Target: Putative Se/S carrier protein-like domain-containing protein from Clostridia.

Target sequence (residues written without a prefix): MYENCKRERHTQLVISFKNTTAAMEMESRAKSENIYGRIIPLPSKISAGCGLAWKTEPDMRNETINFMQKEKIQWDAVYELDLF

Starting antibody Fv (heavy chain H: and light chain L:, each numbered sequentially): VH: QVQLVQSGAEVKKPGASVKVSCKASGYTFTSGSMHWVRQAPGQGLEWMGTIYAYNGRTNYAQKFQGRVSMTRDTSTSTVYMELSSLRYEDTAVYYCARENLERLSEGLYLFINALAYWGQGTLVTVSS VL: QSVLTQPASVSGSPGQSITISCTGTSSDDGDLNFVSWYQQHPGKAPKLMIYEVSKRPSGVSSRFSGSKSGNTASLTISGLQAEDEADYYCFSDASPKTRVFGGGTKLTVL

The predicted pose of the binder on its target:
Amino acid sequence: MYENCKRERHTQLVISFKNTTAAMEMESRAKSENIYGRIIPLPSKISAGCGLAWKTEPDMRNETINFMQKEKIQWDAVYELDLF
Amino acid sequence: QVQLVQSGAEVKKPGASVKVSCKASGYTFTSGSMHWVRQAPGQGLEWMGTIYAYNGRTNYAQKFQGRVSMTRDTSTSTVYMELSSLRYEDTAVYYCARENLERLSEGLYLFINALAYWGQGTLVTVSS
Amino acid sequence: QSVLTQPASVSGSPGQSITISCTGTSSDDGDLNFVSWYQQHPGKAPKLMIYEVSKRPSGVSSRFSGSKSGNTASLTISGLQAEDEADYYCFSDASPKTRVFGGGTKLTVL
């Protein structure tokens, strides 16, 4: 099967933060340490946390959480959801 | 309701391999990961490894690296654990166990970092 | 290599409170923010009692509570009852390197 258009839903890992400062710290330190993922607006389905979240792949969960723990970044919760 | 149903008890000779299955139901199989945990008679729980159902990526405890293989079949919602080069000390009950994924709404799951759902266990006996 | 150390046994009388400890070997690799506790009766699969240090799943008695201080997590059982007699295990899942069960603690209710 050829791939021409990526319209399929894709399961993503989304990590919410306790506050905006934590989200900004994650963005800065992840960039300097080449941690896979990026900051996104908090998906509207998620009603807790600040308005920013970290998006990455589901199999990056342990690496990402270990990084946040090591850097003492105040994350809130880990979610899995389907995004386009 | 989440259910994990494992294959039946097995008796194997030293040097053989065993493949234990764990059929999952009651949740989106490709969400989260499945863990394998064993318990030798009279002993504690021992984590063996995990397989992420979405992409089949595995992580094995160092002790089992090279002897264990975990696979999944998304069409039957089943994970497998194969342990090769069996020894007498591999006699144990083998459990599959799943991380808790709380469904908050359609397509949204909260990871709860704990093994909330366990299979009934599969006794593997290694004897000559 | 990561290790979680638990006492081999603890005991208490009905109505008392007891605490089971779970101590990691390294603070850098043994972050206990993802400690969970499991109860196991003979011949049965383990049952989740506490997750993420101190959170209790639905259906678990409020007599069970968890905490941590430094490199030690603790499970506390108040108002001991006969059915609490079981083996108890801590488990860390903060990273692949720290994915380990404690050695287990046999709780006897006298």
């Amino acid at each position: 099967m050829y791939e021409n258009c990526k319209r399929e839903r894709h399961t993503q890992l989304v990590i919410s933060f306790k506050n905006t400062t934590a989200a900004m710290e994650m963005e800065s330190r992840a960039k300097s340490e080449n941690i896979y993922g990026r900051i996104i607006p908090l998906p509207s389905k998620i009603s807790a946390g600040c308005g920013l979240a970290w998006k990455t792949e589901p199999d990056m969960r342990n690496e990402t959480i270990n990084f946040m723990q090591k850097e003492k970044i105040q994350w809130d919760a880990v979610y899995e959801l389907d995004l386009f | 309701q989440v259910q994990l149903v494992q294959s039946g008890a097995e008796v194997k000779k030293p040097g053989a391999s065993v493949k234990v299955s764990c059929k999952a139901s009651g949740y989106t199989f490709t969400s989260g990961s499945m863990h394998w945990v064993r318990q030798a008679p009279g002993q504690g729980l021992e984590w063996m490894g995990t397989i992420y159902a979405y992409n089949g990526r595995t992580n094995y405890a160092q002790k089992f690296q090279g002897r264990v293989s975990m696979t999944r079949d998304t069409s039957t919602s089943t994970v497998y654990m194969e342990l090769s080069s069996l020894r007498y000390e591999d006699t144990a009950v083998y459990y599959c166990a799943r991380e808790n994924l709380e469904r908050l709404s359609e397509g949204l799951y909260l990871f709860i970092n704990a093994l909330a759902y366990w299979g009934q266990g599969t006794l593997v006996t290694v004897s000559s | 290599q990561s290790v979680l150390t638990q006492p081999a046994s603890v005991s208490g009388s009905p109505g008392q409170s007891i605490t089971i400890s779970c101590t990691g070997t390294s603070s850098d690799d043994g972050d206990l923010n993802f400690v969970s506790w499991y109860q196991q009766h003979p011949g049965k699969a383990p049952k989740l009692m506490i997750y993420e240090v101190s959170k209790r799943p639905s259906g678990v008695s409020s007599r069970f509570s968890g905490s941590k201080s430094g490199n030690t997590a603790s499970l506390t059982i108040s108002g001991l009852q006969a059915e609490d007699e079981a083996d108890y295990y801590c488990f860390s899942d903060a990273s692949p390197k720290t994915r380990v069960f404690g050695g287990g603690t046999k709780l006897t209710v006298l």

All structures and outcomes here come from computational prediction, and none has been confirmed by experiment.

## Design 1

Problem: What do the CDR-H3 swaps H:L104F, H:Y109H and H:L110R do together?

Solution: The design scores below the starting sequence, which remains the parent. H:Leu104 rests against target Tyr79, but phenylalanine loses that contact. H:Arg110 still meets Tyr79, and H:His109 keeps the backbone hydrogen bond to Glu80, which needs no particular side chain. The lost packing may matter, though no swap is isolated.

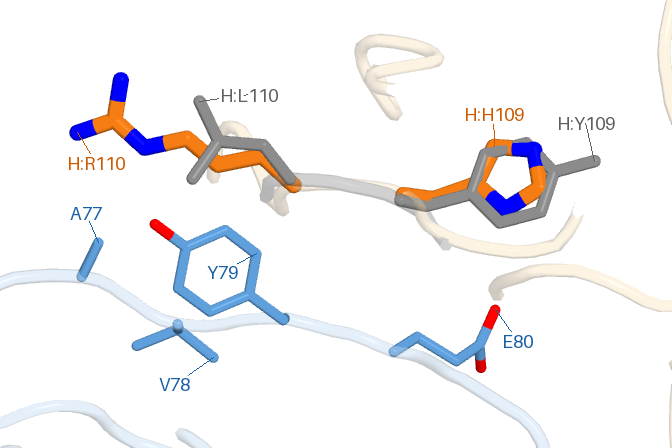
H:Y109H and H:L110R beside target Ala77 to Glu80, with old side chains gray, new ones orange and target residues blue. Dashes in these pictures mark polar contacts in a single prediction; a bond that most other predictions lack is treated as absent in the text.

## Design 2

Problem: How does H:L101R with H:L110P in CDR-H3, plus L:D29E in CDR-L1, fare?

Solution: It is predicted to destabilize the complex and is dropped. H:Arg101 gains a salt bridge to Glu80, but H:Pro110 leaves Tyr79. The H:Phe111 backbone bond to Val78 and the H:Glu99 salt bridge to Arg61 also disappear. Proline may distort the loop's pairing with the target strand. L:Glu29, like the aspartate, makes no lasting contact.

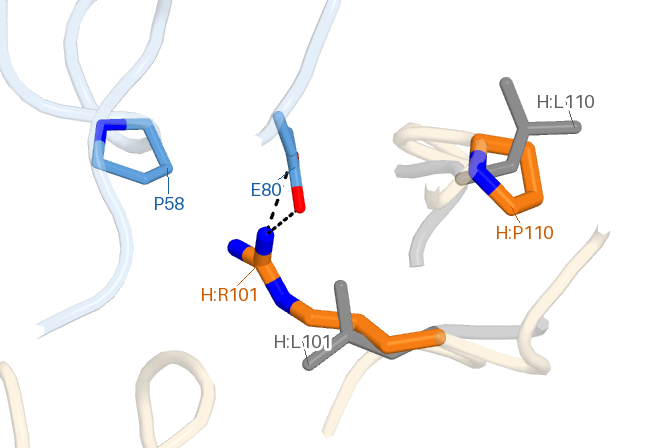
H:L110P and H:L101R with target Pro58 and Glu80, the old binder overlaid on the new pose.

## Design 3

Problem: What follows from L:P96S in CDR-L3?

Solution: The design is superior by the score and becomes the parent sequence. Proline grazes Asn62 on the target helix, while serine grazes Asn66, and H:Asn113 loses its hydrogen bond to Arg61. These contacts do not explain the gain. A more flexible, polar residue may suit the helix's polar face.

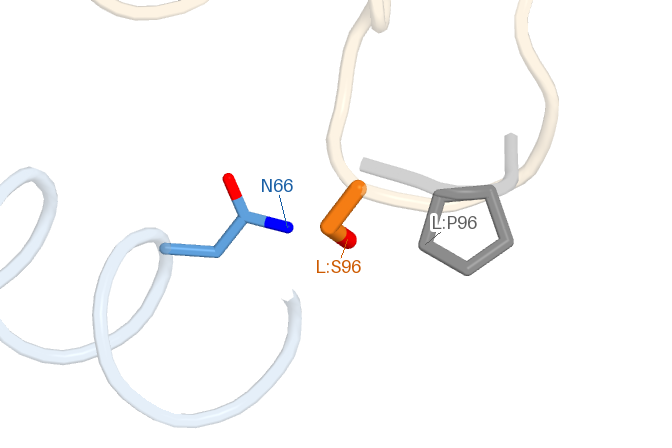
L:P96S near target Asn66, the old binder overlaid on the new pose.

## Design 4

Problem: Does H:R57K in CDR-H2 make a difference?

Solution: It scores level with the parent sequence and is not kept. Lysine, like arginine, lies against Asp59 and forms a salt bridge with it, so either positive side chain seems to serve.

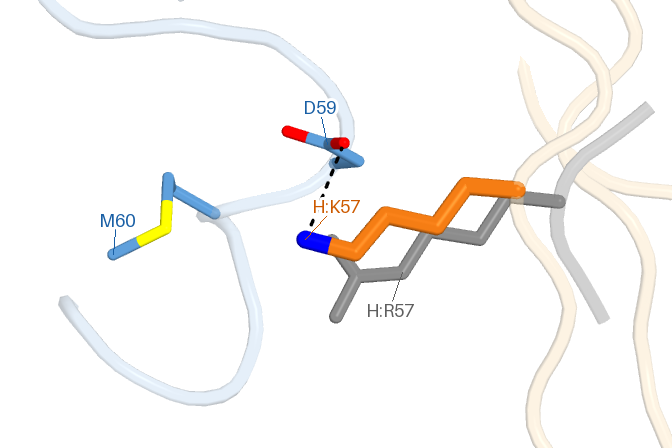
H:R57K beside target Asp59 and Met60.

## Design 5

Problem: What does H:F111Y in CDR-H3 change?

Solution: The score hardly moves, and the parent sequence stays. Tyrosine preserves the ring's packing against Arg61 and Val78 and the backbone bond to Val78. It adds a hydrogen bond to Arg61, with no evident benefit.

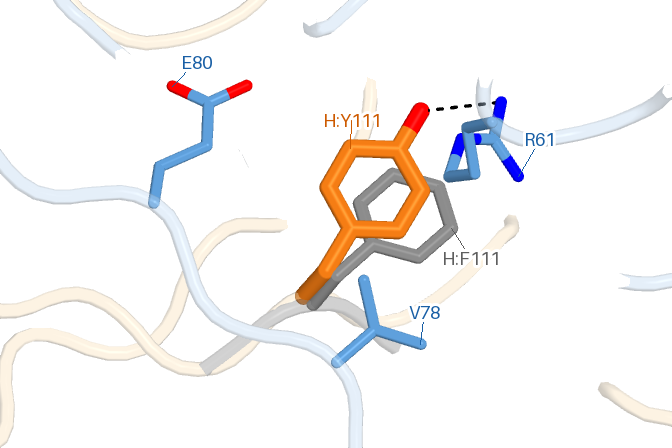
H:F111Y with target Arg61, Val78 and Glu80.

## Design 6

Problem: How do H:L108M, H:L110V and H:F111V affect CDR-H3?

Solution: This design is inferior by the score and is set aside. H:Leu108 nestles among Lys45, Ile46, Tyr79 and Leu81, and methionine no longer reaches Ile46. H:Val110 still touches Tyr79. H:Val111 keeps Arg61 but loses both packing and backbone bonding with Val78. A looser fit along the strand is a plausible cause.

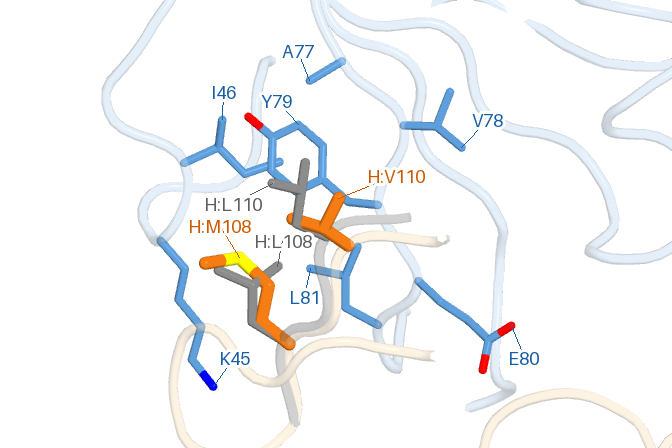
H:L108M and H:L110V with target Lys45, Ile46 and Ala77 to Leu81.

## Design 7

Problem: What comes of H:S105L and H:L108F in CDR-H3, with L:F34D in CDR-L1?

Solution: The design scores far below the parent sequence and is discarded. No reliable binding position emerges, so new contacts are unknown. H:Ser105 has no stable contact to lose. Phenylalanine may crowd the H:Leu108 site, and aspartate puts a charge where L:Phe34 covers Ile65, Gln69 and Trp75.

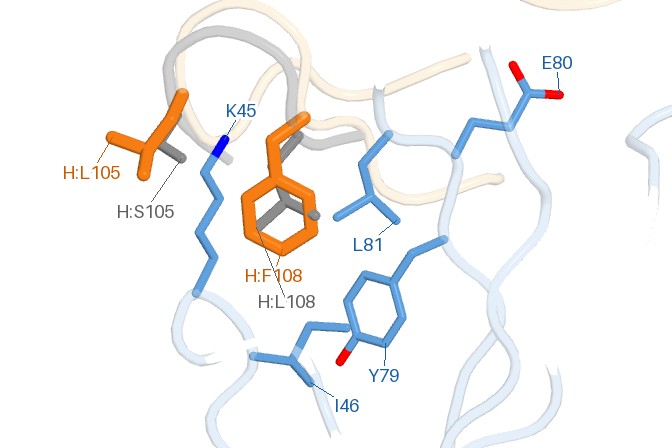
H:L108F and H:S105L with target Lys45, Ile46 and Tyr79 to Leu81.

## Design 8

Problem: What about H:L108Y and H:Y109F, neighbors in CDR-H3?

Solution: The pair is predicted to destabilize the complex greatly and is not kept. The antibody's placement becomes uncertain. H:Tyr109 bonds to Glu80 through its backbone, which phenylalanine could also do, so suspicion falls on the bulky ring replacing H:Leu108, without proof.

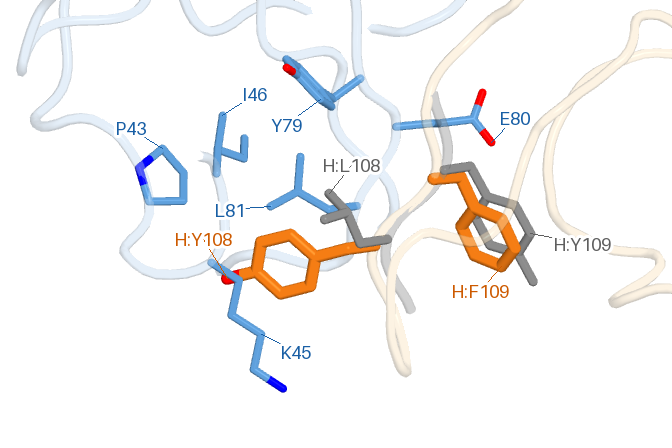
H:L108Y and H:Y109F with target Pro43, Lys45, Ile46 and Tyr79 to Leu81.

## Design 9

Problem: What results from H:G32H, H:Y52W and H:L110A, one in each heavy-chain CDR?

Solution: The design is far inferior by the score, so the parent sequence stands. No dependable pose is found. In the parent, the H:Gly32 backbone bonds to Glu80, H:Tyr52 lies against Pro58 and Asp59, and H:Leu110 meets Tyr79. Added bulk at the first two may clash, while alanine offers Tyr79 little surface.

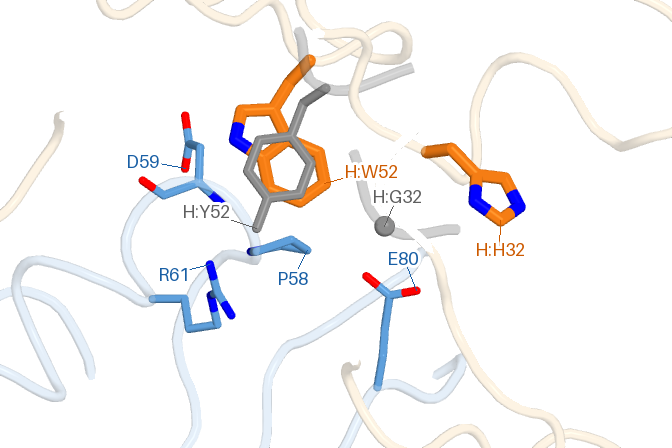
H:Y52W and H:G32H with target Pro58, Asp59, Arg61 and Glu80.

## Design 10

Problem: What does L:F34P do in CDR-L1?

Solution: It scores about even with the parent sequence and is not adopted. Proline gives up the ring's contacts with Ile65 and Trp75 and only brushes Gln69. That packing appears dispensable, so its loss alone probably does not explain design 7.

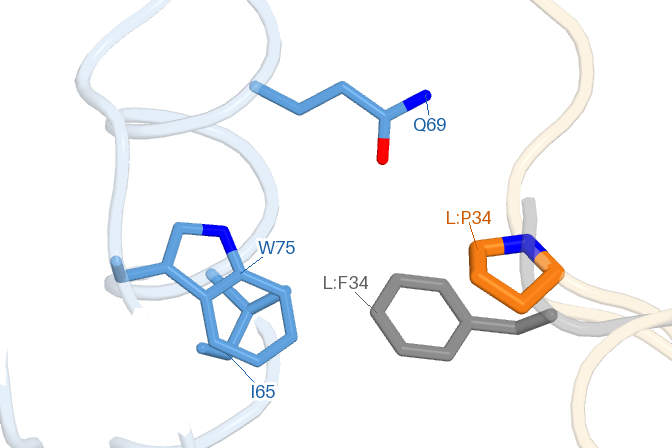
L:F34P with target Ile65, Gln69 and Trp75.

## Design 11

Problem: How do H:S31E in CDR-H1, H:L110M in CDR-H3 and L:G30R in CDR-L1 combine?

Solution: They score far below the parent sequence and are dropped. The modelled pose is unreliable. H:Ser31 sits at the edge of Glu80, so glutamate there could be repelled. Methionine may fit Tyr79 differently from leucine, and L:Gly30 has no regular contact. The cause remains open.

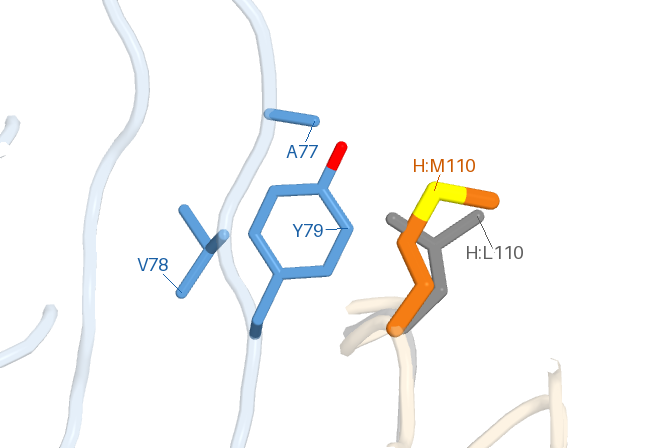
H:L110M with target Ala77, Val78 and Tyr79.

## Design 12

Problem: What happens with H:N100W and H:F111Y in CDR-H3, plus L:G30H in CDR-L1?

Solution: The set is predicted to stabilize the complex greatly and becomes the parent sequence. L:His30 reaches Gln69, which glycine does not, and H:Tyr111 again hydrogen-bonds to Arg61. H:Trp100, like the asparagine, makes no persistent target contact, though it might brace the loop. H:F111Y alone is neutral, so the gain probably needs one or both of the other swaps.

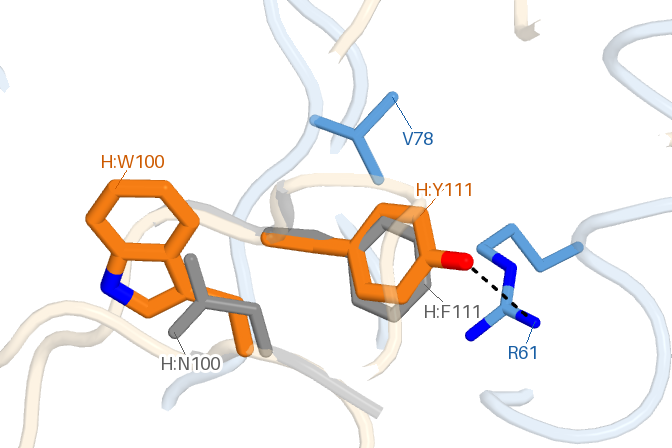
H:F111Y and H:N100W with target Arg61 and Val78.

## Design 13

Problem: What is the effect of H:G32R in CDR-H1 with H:L104F and H:L108E in CDR-H3?

Solution: By the score the design is far inferior, and it is discarded. No trustworthy arrangement is predicted. Glutamate brings charge to the largely hydrophobic H:Leu108 site, arginine may crowd the approach of H:Gly32 to Glu80, and phenylalanine may lose Tyr79, as in design 1. Any of these could contribute.

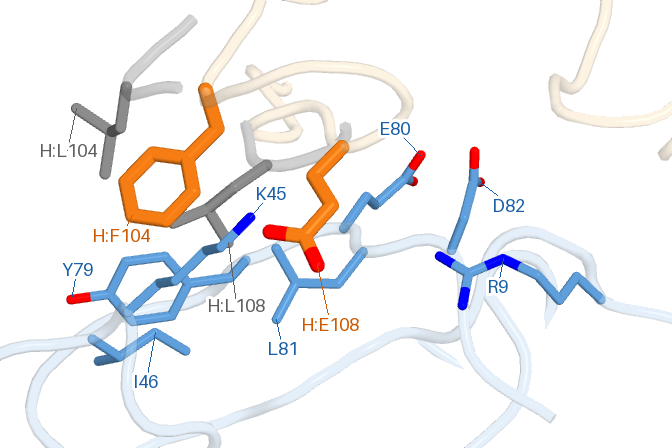
H:L108E and H:L104F with target Arg9, Lys45, Ile46 and Tyr79 to Asp82.

## Design 14

Problem: Does L:R99L in CDR-L3 matter?

Solution: The design ties roughly with the parent sequence, which stays. L:Arg99 holds a positive charge near target Arg61. Leucine removes it and skims Asn62, but relieving that repulsion is apparently not enough here.

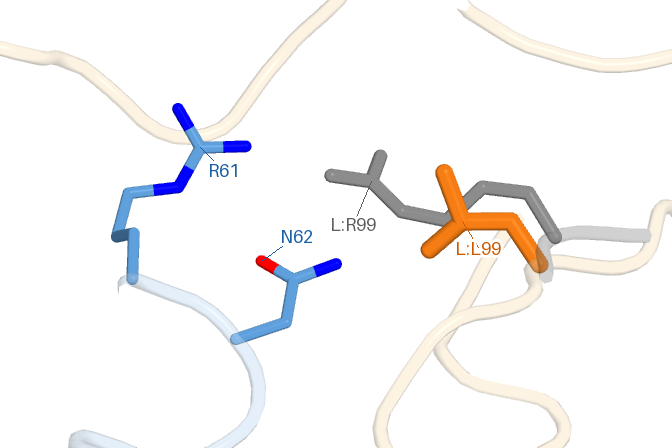
L:R99L with target Arg61 and Asn62.

## Design 15

Problem: How does H:R57K in CDR-H2 fare alongside L:R99Q in CDR-L3?

Solution: The pair scores above the parent sequence and is carried forward. H:Lys57 retains the Asp59 salt bridge, L:Gln99 removes the like charge near Arg61 without a firm contact of its own, and L:Ser96 settles against Asn66. Since H:R57K and L:R99L are each neutral, the gain may depend on polar glutamine or on the combination.

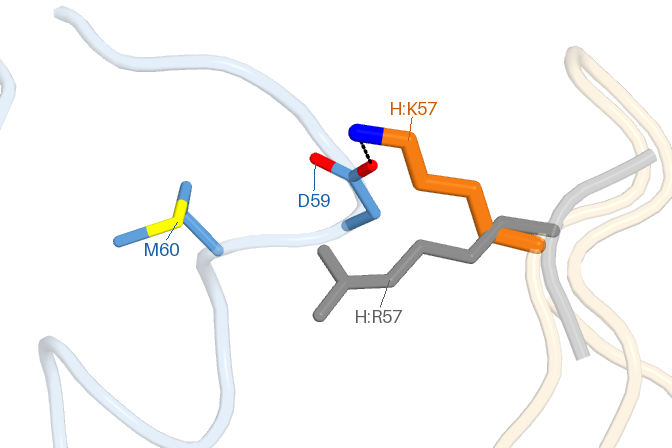
H:R57K beside target Asp59 and Met60.

## Design 16

Problem: What do H:T28S in CDR-H1 and L:D31L in CDR-L1 bring?

Solution: Predicted stability is essentially unchanged, and neither swap is kept. Serine loses threonine's faint contact with Arg9, while leucine gains a faint one with Asn66. Both positions seem peripheral, and nearby contacts shift without net benefit.

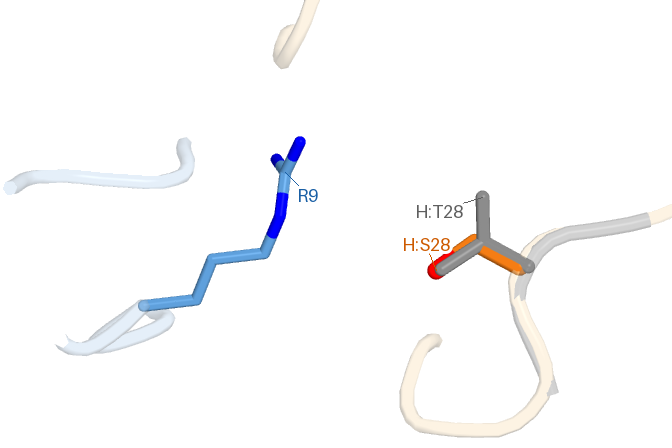
H:T28S near target Arg9.

## The overall best

Design 15 scores far above the start, with a confidently predicted interface. It carries H:R57K, H:N100W, H:F111Y, L:G30H, L:P96S and L:R99Q.

Final sequence: VH: QVQLVQSGAEVKKPGASVKVSCKASGYTFTSGSMHWVRQAPGQGLEWMGTIYAYNGKTNYAQKFQGRVSMTRDTSTSTVYMELSSLRYEDTAVYYCAREWLERLSEGLYLYINALAYWGQGTLVTVSS VL: QSVLTQPASVSGSPGQSITISCTGTSSDDHDLNFVSWYQQHPGKAPKLMIYEVSKRPSGVSSRFSGSKSGNTASLTISGLQAEDEADYYCFSDASSKTQVFGGGTKLTVL

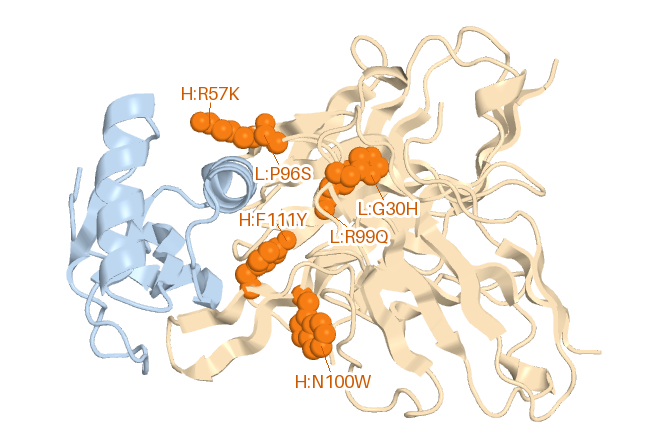
The final complex, with the target pale blue, the binder pale orange and side chains that differ from the start as orange spheres.

The predictions favor a CDR-H3 that pairs backbone to backbone with target Val78, Glu80 and Asp82, through H:Tyr111, H:Tyr109 and H:Gly107. They favor leucine at H:104 and H:110 against Tyr79, leucine at H:108 among Lys45, Ile46, Tyr79 and Leu81, and an aromatic ring at H:111 against Arg61 and Val78.

Along the target helix, the modelled interface matches charges: a positive residue at H:57 for Asp59, H:Glu99 for Arg61, and L:Lys97 for Glu63. Small, polar L:Ser96 sits by Glu63 and Asn66, with neutral glutamine at L:99. H:Trp100 and L:His30 are worth keeping because they arrive with the largest predicted gain, although neither shows a clear target contact in the final model.

The predictions disfavor aromatic or charged residues at H:108, bulk at H:Gly32, and replacing H:Leu104 or H:Leu110. Those swaps occur only in combinations, so each is a caution with no individual cost established.